Researcher: This site mixes basic side chains and histidines with a few hydrophobic residues, on strands and loops with backbone groups to satisfy. How should a nanobody meet such a surface? The target is a FLYWCH-type domain-containing protein from Macrosiphum euphorbiae, possibly just one domain of it.

Target sequence: MEVIKSNKGGNKICWRGYTYIMKHQGRKRLTWRCTKERSLKCRGTMYTDLQIGHPQIGKVHSHIADKHEVNAIKCIYKLKEAAKQTKTNPAEIYAENVKTLDAQSQA

Starting nanobody: EVQLVESGGGLVQPGGSLRLSCAASGGSLSSFAVGWFRQAPGKEREFVAAIEGSNGDTAYADSVKGRFTISADNSKNTAYLQMNSLKPEDTAVYYCAKQDDSGLGDWGQGTLVTVSS

Backbone model:
Amino acid sequence: MEVIKSNKGGNKICWRGYTYIMKHQGRKRLTWRCTKERSLKCRGTMYTDLQIGHPQIGKVHSHIADKHEVNAIKCIYKLKEAAKQTKTNPAEIYAENVKTLDAQSQA
Amino acid sequence: EVQLVESGGGLVQPGGSLRLSCAASGGSLSSFAVGWFRQAPGKEREFVAAIEGSNGDTAYADSVKGRFTISADNSKNTAYLQMNSLKPEDTAVYYCAKQDDSGLGDWGQGTLVTVSS
């Protein structure tokens, strides 16, 4: 499970080929909904504790997992964060991060 | 490493029924989600139904709700898609896939369902 920030500062979860945004904060846990809810009418969900840990499966997704898409989303996020902290060419940062993720995806 | 094999397709008249099977090997069906997907000639692959093996939750495409039922038999390590009240628009190649894998290049050959008078 990996947590990234949206441009508006909200949390997004990348987990097991899916991406999630917060749906509901309960007393003991957070409920996260699939980012494909509107585009694919996916009702997939997951849960975490209040510290965004201990992920648990919720409702099943209505589309196949895409670990390559999720890895690309994480890579783009890292590129944007690096560009904020450095004058290094973003295309070079992106290429380096993609090579690392491709090797992990092949394993 | 989990492998899934589809079977049970065939030719059937409108209003008929078929049951598709998705047999798992190399892992327990109770540990992952299985999805059924279909692709008609000239169309994009679309979602049909899914079951989460760890908690039994199910999902269906609107076009098949009330007609299709997904289930799992852990003793046989097999998921099933019971298809009732079949229509010509259900004609497609049907695939099962493990939902927490990237599957774009990993689809099997599938099982053909033809609904024709």
């Amino acid at each position: 499970m990996e947590v990234i920030k949206s441009n508006k500062g909200g949390n997004k979860i990348c987990w097991r080929g899916y991406t999630y945004i917060m749906k509901h904060q309960g007393r003991k846990r957070l409920t996260w909904r699939c980012t494909k809810e509107r585009s694919l009418k996916c009702r997939g969900t997951m849960y975490t504790d209040l510290q965004i840990g201990h992920p648990q499966i919720g409702k099943v997704h209505s589309h196949i997992a895409d670990k390559h898409e999720v890895n690309a989303i994480k890579c783009i996020y890292k590129l944007k964060e690096a560009a904020k902290q450095t004058k290094t060419n973003p295309a070079e940062i992106y290429a380096e991060n993609v090579k690392t993720l491709d090797a992990q995806s092949q394993a | 490493e989990v492998q899934l094999v589809e079977s049970g397709g065939g030719l059937v008249q409108p209003g008929g029924s078929l049951r598709l099977s998705c047999a798992a090997s190399g892992g327990s069906l109770s540990s992952f989600a299985v999805g059924w997907f279909r692709q008609a000639p000239g169309k994009e692959r679309e979602f049909v139904a899914a079951i989460e093996g760890s908690n039994g939750d199910t999902a269906y495409a609107d076009s098949v709700k009330g007609r299709f039922t997904i289930s799992a038999d852990n003793s046989k390590n097999t998921a099933y898609l019971q298809m009732n009240s079949l229509k010509p628009e259900d004609t497609a190649v049907y695939y099962c896939a493990k939902q927490d894998d990237s599957g774009l290049g990993d689809w099997g050959q599938g099982t053909l369902v033809t609904v024709s008078s």

Modeller: Every structure and effect on binding here is a computed guess, presumably reasonable but not measured. Numbering is sequential along each chain and follows no antibody scheme.

Researcher: Take Q99M+S102D in CDR3. The binder's Gln99 hydrogen-bonds through its side chain to the backbone of target His61 and His63, and through its backbone to Tyr18 and Ala65. Binder Ser102 lies against target Lys67.

Modeller: Predicted affinity falls sharply, with no reliable pose. Methionine cannot supply the amide's hydrogen bonds, but either replacement could be responsible.

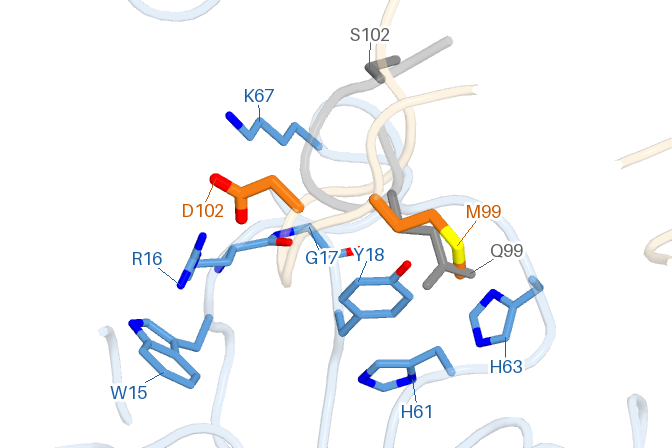
Q99M+S102D near target His61, His63 and Lys67, with old side chains gray, new ones orange and target residues blue. These views use one predicted model apiece and draw its polar contacts as dashes; the text follows the consensus of the predictions, so the two can differ.

Researcher: What about D57G in CDR2? Asp57 forms a salt bridge with target Arg43, rests on Lys59 and hydrogen-bonds to the Val60 backbone.

Modeller: It is expected to hurt badly, and the placement becomes uncertain. Glycine removes the side chain behind those contacts and may loosen the loop too.

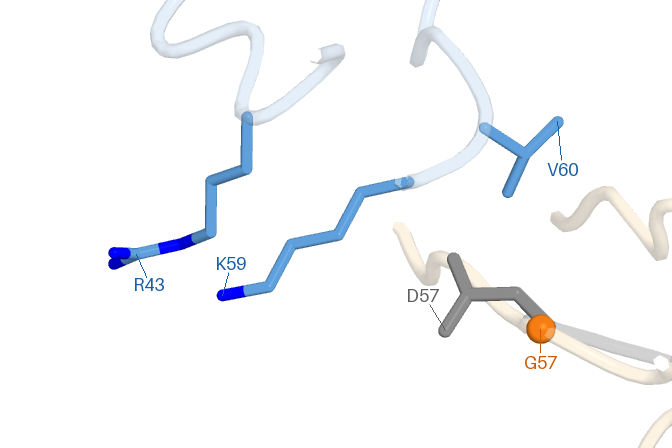
D57G with target Arg43, Lys59 and Val60.

Researcher: And N55E? Asn55 hydrogen-bonds to the backbone of target Gly58.

Modeller: Computed binding goes far down, without a dependable pose. Glutamate is longer and cannot donate a hydrogen bond, so it probably fits that backbone poorly.

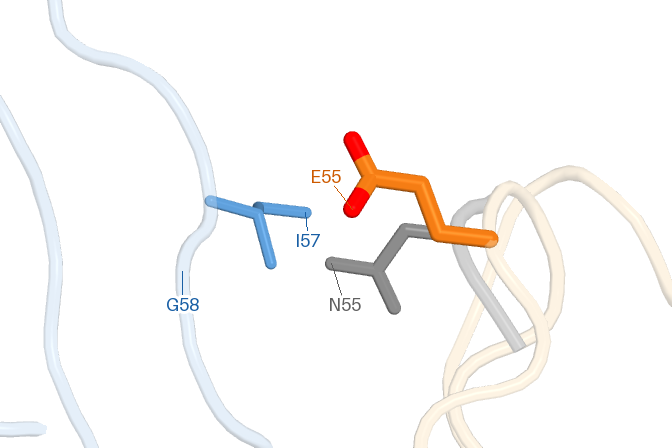
N55E beside target Ile57 and Gly58.

Researcher: A97I changes an alanine at the base of CDR3 that only grazes target Ile64.

Modeller: Predicted affinity drops steeply, and no clear complex emerges. So faint a contact explains little, though the branched side chain may crowd the loop's base.

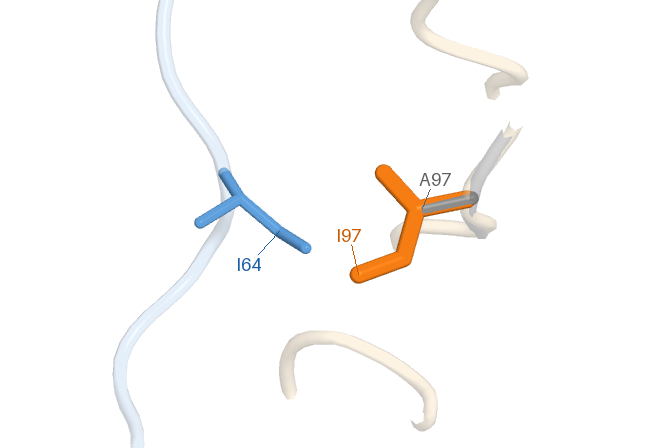
A97I with target Ile64.

Researcher: How does Q99F fare, with a ring replacing the amide that bonds to target His61 and His63?

Modeller: It is expected to hurt greatly, leaving the binder's position unresolved. Phenylalanine offers those backbone groups no polar partner, which is a likely cause.

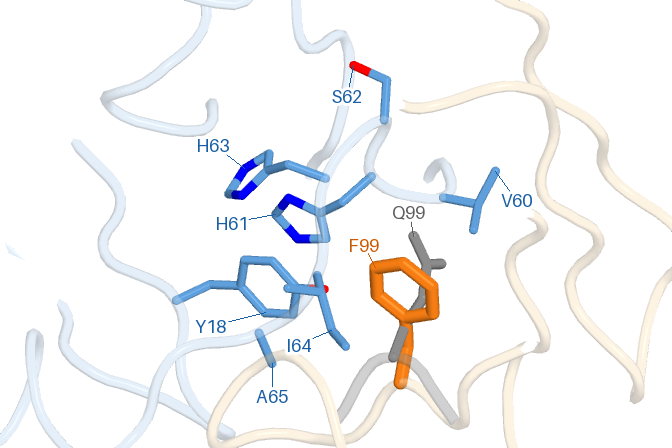
Q99F near target Tyr18, His61 and His63.

Researcher: S102E puts an acid where serine touches target Lys67.

Modeller: Down goes computed binding, by a wide margin. There is no trustworthy pose to show a salt bridge. Opposite charges nearby are evidently not enough, and the contacts do not say why.

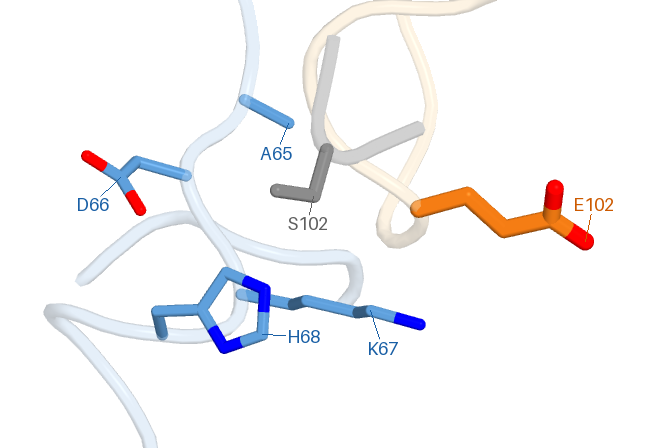
S102E near target Asp66, Lys67 and His68.

Researcher: What does S54R do? Ser54, in CDR2, just brushes target Ile57.

Modeller: Predicted affinity rises, and this mutant becomes the best design so far. Arg54 packs against Ile57, despite approaching the like charge of target Arg16. Elsewhere, binder Asp62 gains a salt bridge with target Lys41, and binder Leu104 meets target Asp66. Arginine's long hydrocarbon stem probably covers Ile57 better, and the distant contacts may contribute.

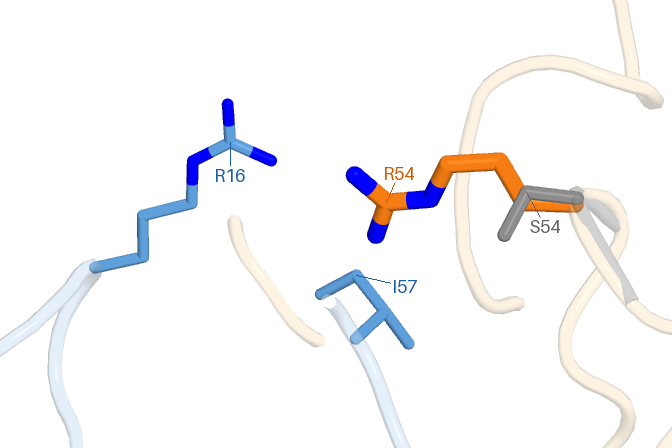
S54R with target Arg16 and Ile57.

Researcher: With Arg54 kept, consider Q99M alone. Gln99 now bonds to target Tyr18, His61 and Ala65.

Modeller: Computed binding goes down heavily, and the pose is unreliable. Methionine is close to glutamine in size, so the missing amide is the likelier problem.

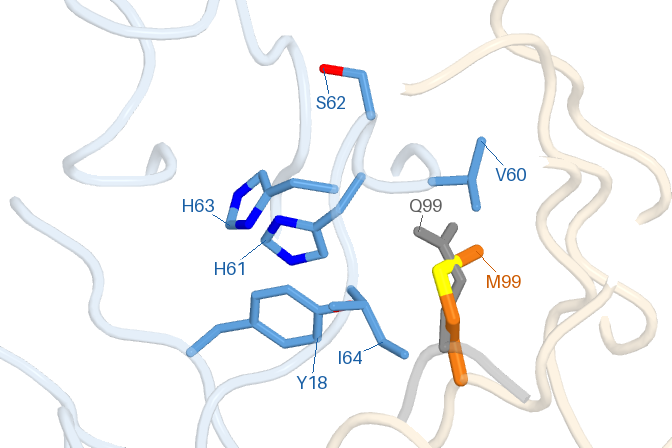
Q99M near target Tyr18, His61 and His63.

Researcher: And I51L+D57Y? Ile51 hardly touches target Val60. Asp57, now without its Arg43 salt bridge, still lies on Lys59 and bonds to the Val60 backbone.

Modeller: The pair is expected to hurt severely. The binder shifts: Tyr57 rests on Gly58 and Lys59 without the Val60 bond, Leu51 remains marginal, and Leu104 leaves target Asp66. The ring may be too large for that bonding position, though its effect is not isolated.

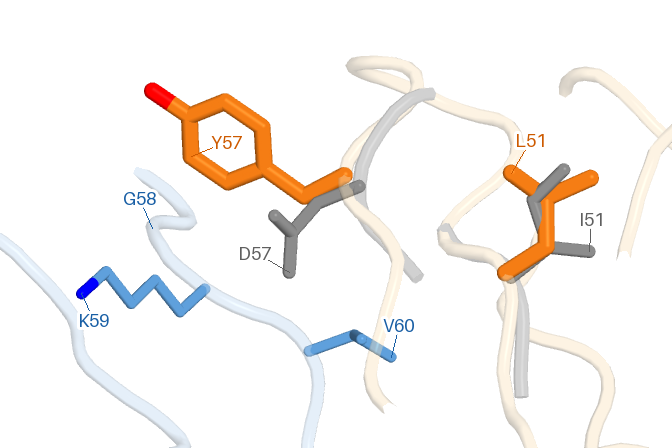
I51L+D57Y with target Gly58, Lys59 and Val60.

Researcher: R54W+S102L makes two positions hydrophobic. Arg54 sits on target Ile57 near Arg16, while Ser102 now only skims Lys67.

Modeller: Predicted affinity falls a long way, with no settled pose. Tryptophan may not fit where a flexible arginine does, or leucine may disturb CDR3.

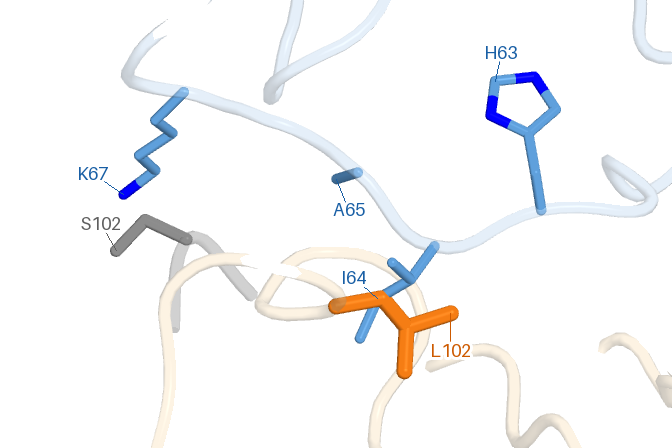
S102L, one of the two replacements, near target Ile64, Ala65 and Lys67.

Researcher: K98R keeps the charge of a CDR3 lysine that scarcely reaches target Ile64.

Modeller: Computed binding still goes down drastically, and the placement is doubtful. The contacts offer no explanation, though Lys98 might support the loop's shape.

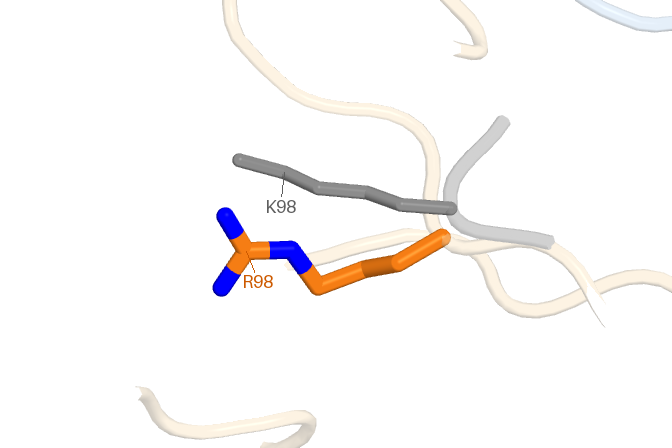
K98R, with no target residue close enough to be drawn.

Researcher: What of A50H+N55Y? Ala50 packs against target Val60, and Asn55 bonds to the Gly58 backbone.

Modeller: Together they are expected to hurt a great deal, yielding no credible pose. Histidine could crowd Val60, and tyrosine could forfeit the backbone bond.

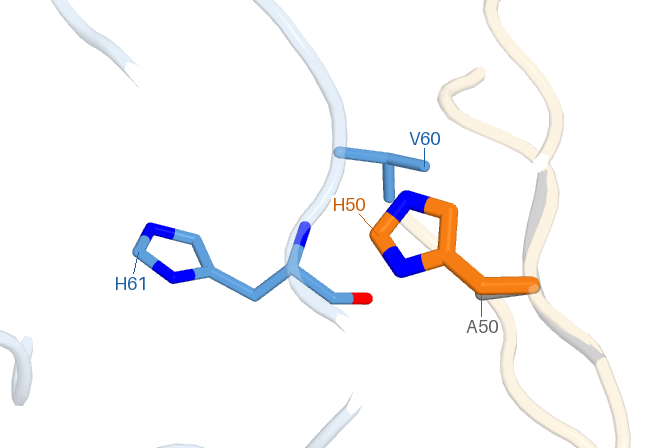
A50H, one of the two replacements, with target Val60 and His61.

Researcher: R54S+L104K restores serine where arginine covers target Ile57, and replaces the leucine lying against target Asp66.

Modeller: Predicted affinity falls markedly. Ser54 again only brushes Ile57, and Lys104 finds no stable partner, even in Asp66. Undoing the earlier gain probably accounts for some of the loss.

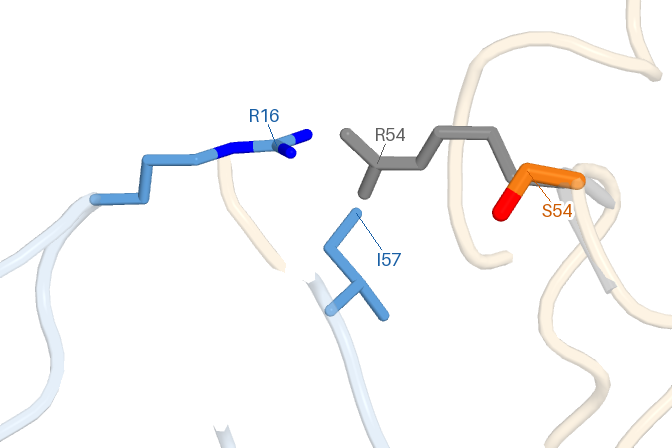
R54S, one of the two replacements, with target Arg16 and Ile57.

Researcher: Consider A50S+Q99Y. Ala50 contacts target Val60, and Gln99 bonds to Tyr18, His61 and Ala65.

Modeller: Computed binding goes far down, with no convincing complex. Tyrosine's hydroxyl probably cannot stand where the amide does, and serine adds polarity beside a valine. Their shares cannot be separated.

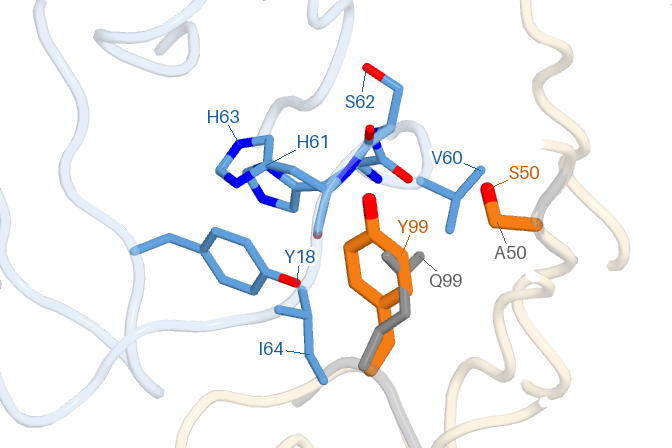
A50S+Q99Y near target Tyr18, Val60 and His61.

Researcher: N55L roughly preserves the shape of the asparagine that bonds to target Gly58.

Modeller: It is expected to hurt badly, and the pose is undetermined. Like the glutamate result, this suggests a need for asparagine's short amide.

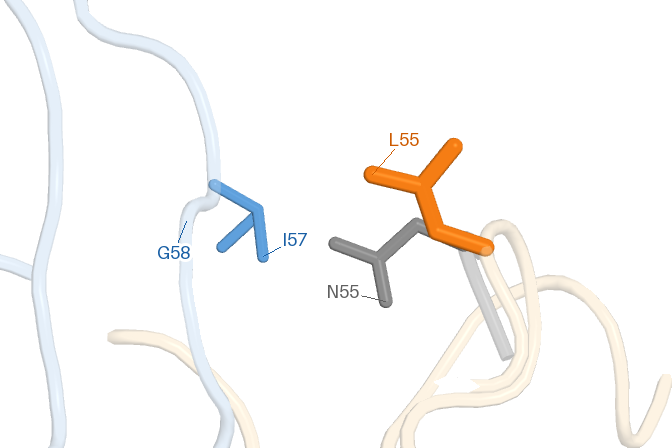
N55L beside target Ile57 and Gly58.

Researcher: How about D57S+D101G? Asp57 touches target Lys59 and bonds to the Val60 backbone. Asp101, in CDR3, grazes target Ala65.

Modeller: Computed binding goes up, making this the best design so far. Ser57 keeps the backbone bond and packs against both Lys59 and Val60, while Gly101 lightly touches Ala65 and Lys67. Binder Asn55 adds a bond to the target's Ile57 backbone, although binder Phe37 loses target His63. A small polar side chain seems sufficient at binder position 57, which would fit the glycine and tyrosine results. Either replacement could supply the gain.

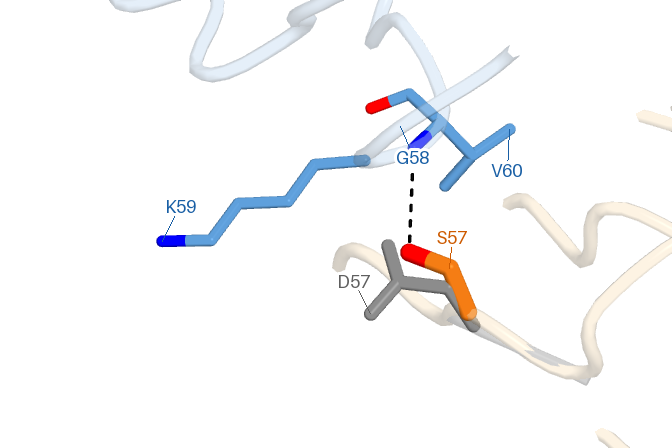
D57S, one of the two replacements, with target Gly58, Lys59 and Val60.

Researcher: With both carried forward, what does Q99M do? Gln99 here bonds to the backbone of target His61 and Ala65.

Modeller: Predicted affinity falls sharply. The binder moves, Met99 lands on target Ala72 and Ile76, and Asn55 loses its bond to target Ile57. The glutamine apparently helps hold the whole binder in register.

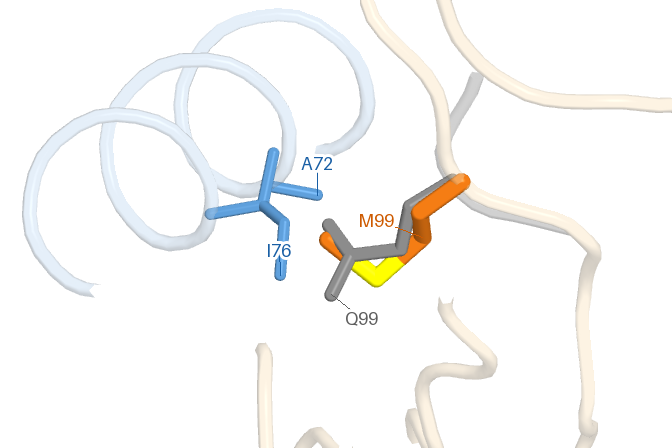
Q99M with target Ala72 and Ile76.

Researcher: A33H+T58I changes CDR1 and CDR2 residues that each make only glancing contact with target Val60.

Modeller: The combination is expected to hurt greatly, and no firm pose results. Added bulk may crowd the area around Val60, but such slight contacts cannot establish that.

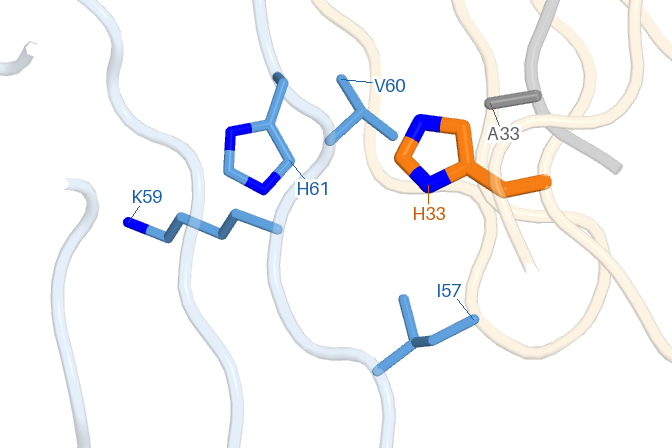
A33H, one of the two replacements, near target Ile57, Val60 and His61.

Researcher: And E52A? Glu52 packs against target Ile57 and Val60.

Modeller: Computed binding goes down steeply. Ala52 hardly reaches Val60, and binder Arg54 leaves target Ile57 and Arg16. New contacts, from binder Phe47, Ala59 and Gln99 to target His63, Ser62 and Tyr18 respectively, do not compensate. Glutamate probably both covers the hydrophobic pair and helps position Arg54.

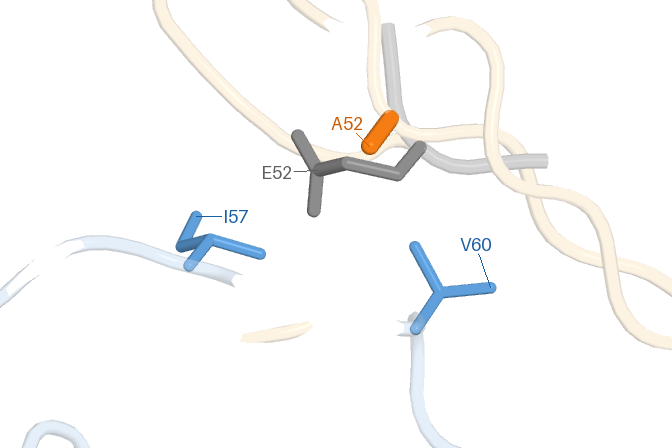
E52A with target Ile57 and Val60.

Researcher: Which design is best overall?

Modeller: The one carrying S54R+D57S+D101G. Its predicted affinity is far above that of the start, and its modelled interface is confident.

Final nanobody: EVQLVESGGGLVQPGGSLRLSCAASGGSLSSFAVGWFRQAPGKEREFVAAIEGRNGSTAYADSVKGRFTISADNSKNTAYLQMNSLKPEDTAVYYCAKQDGSGLGDWGQGTLVTVSS

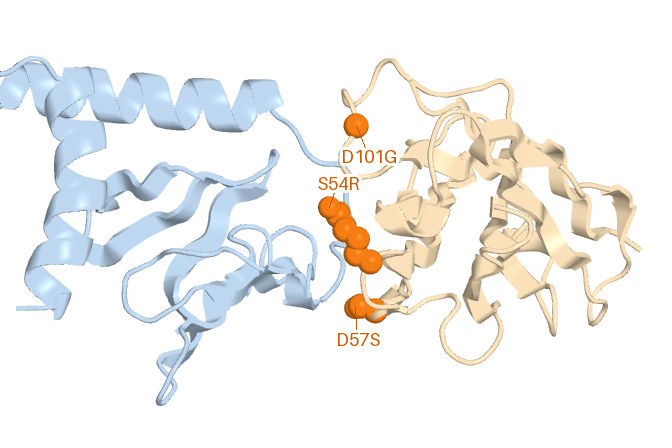
The final complex, with the target pale blue, the binder pale orange and side chains that differ from the start as orange spheres.

Researcher: So what does this target want from a binder?

Modeller: The predictions favor precise hydrogen bonds to its backbone from Ile57 to Ala65. On the binder, that means Gln99 reaching target His61 and Ala65, Asn55 reaching Ile57 and Gly58, and a small polar residue such as Ser57 reaching Val60.

They also favor covering target Ile57 and Val60 with the long side chains of binder Glu52 and Arg54, beside a small Ala50. In the binder's framework, Phe37 and Trp107 rest on target Ile64, Phe47 rests on Ser62, and Asp62 pairs with Lys41, though none of these is tested by replacement.

The predictions argue against giving up the amides at binder positions 55 and 99, cutting Glu52 back to alanine, or enlarging Ala97 and Lys98. They also discourage adding acids at positions 55 and 102 merely because the target is basic.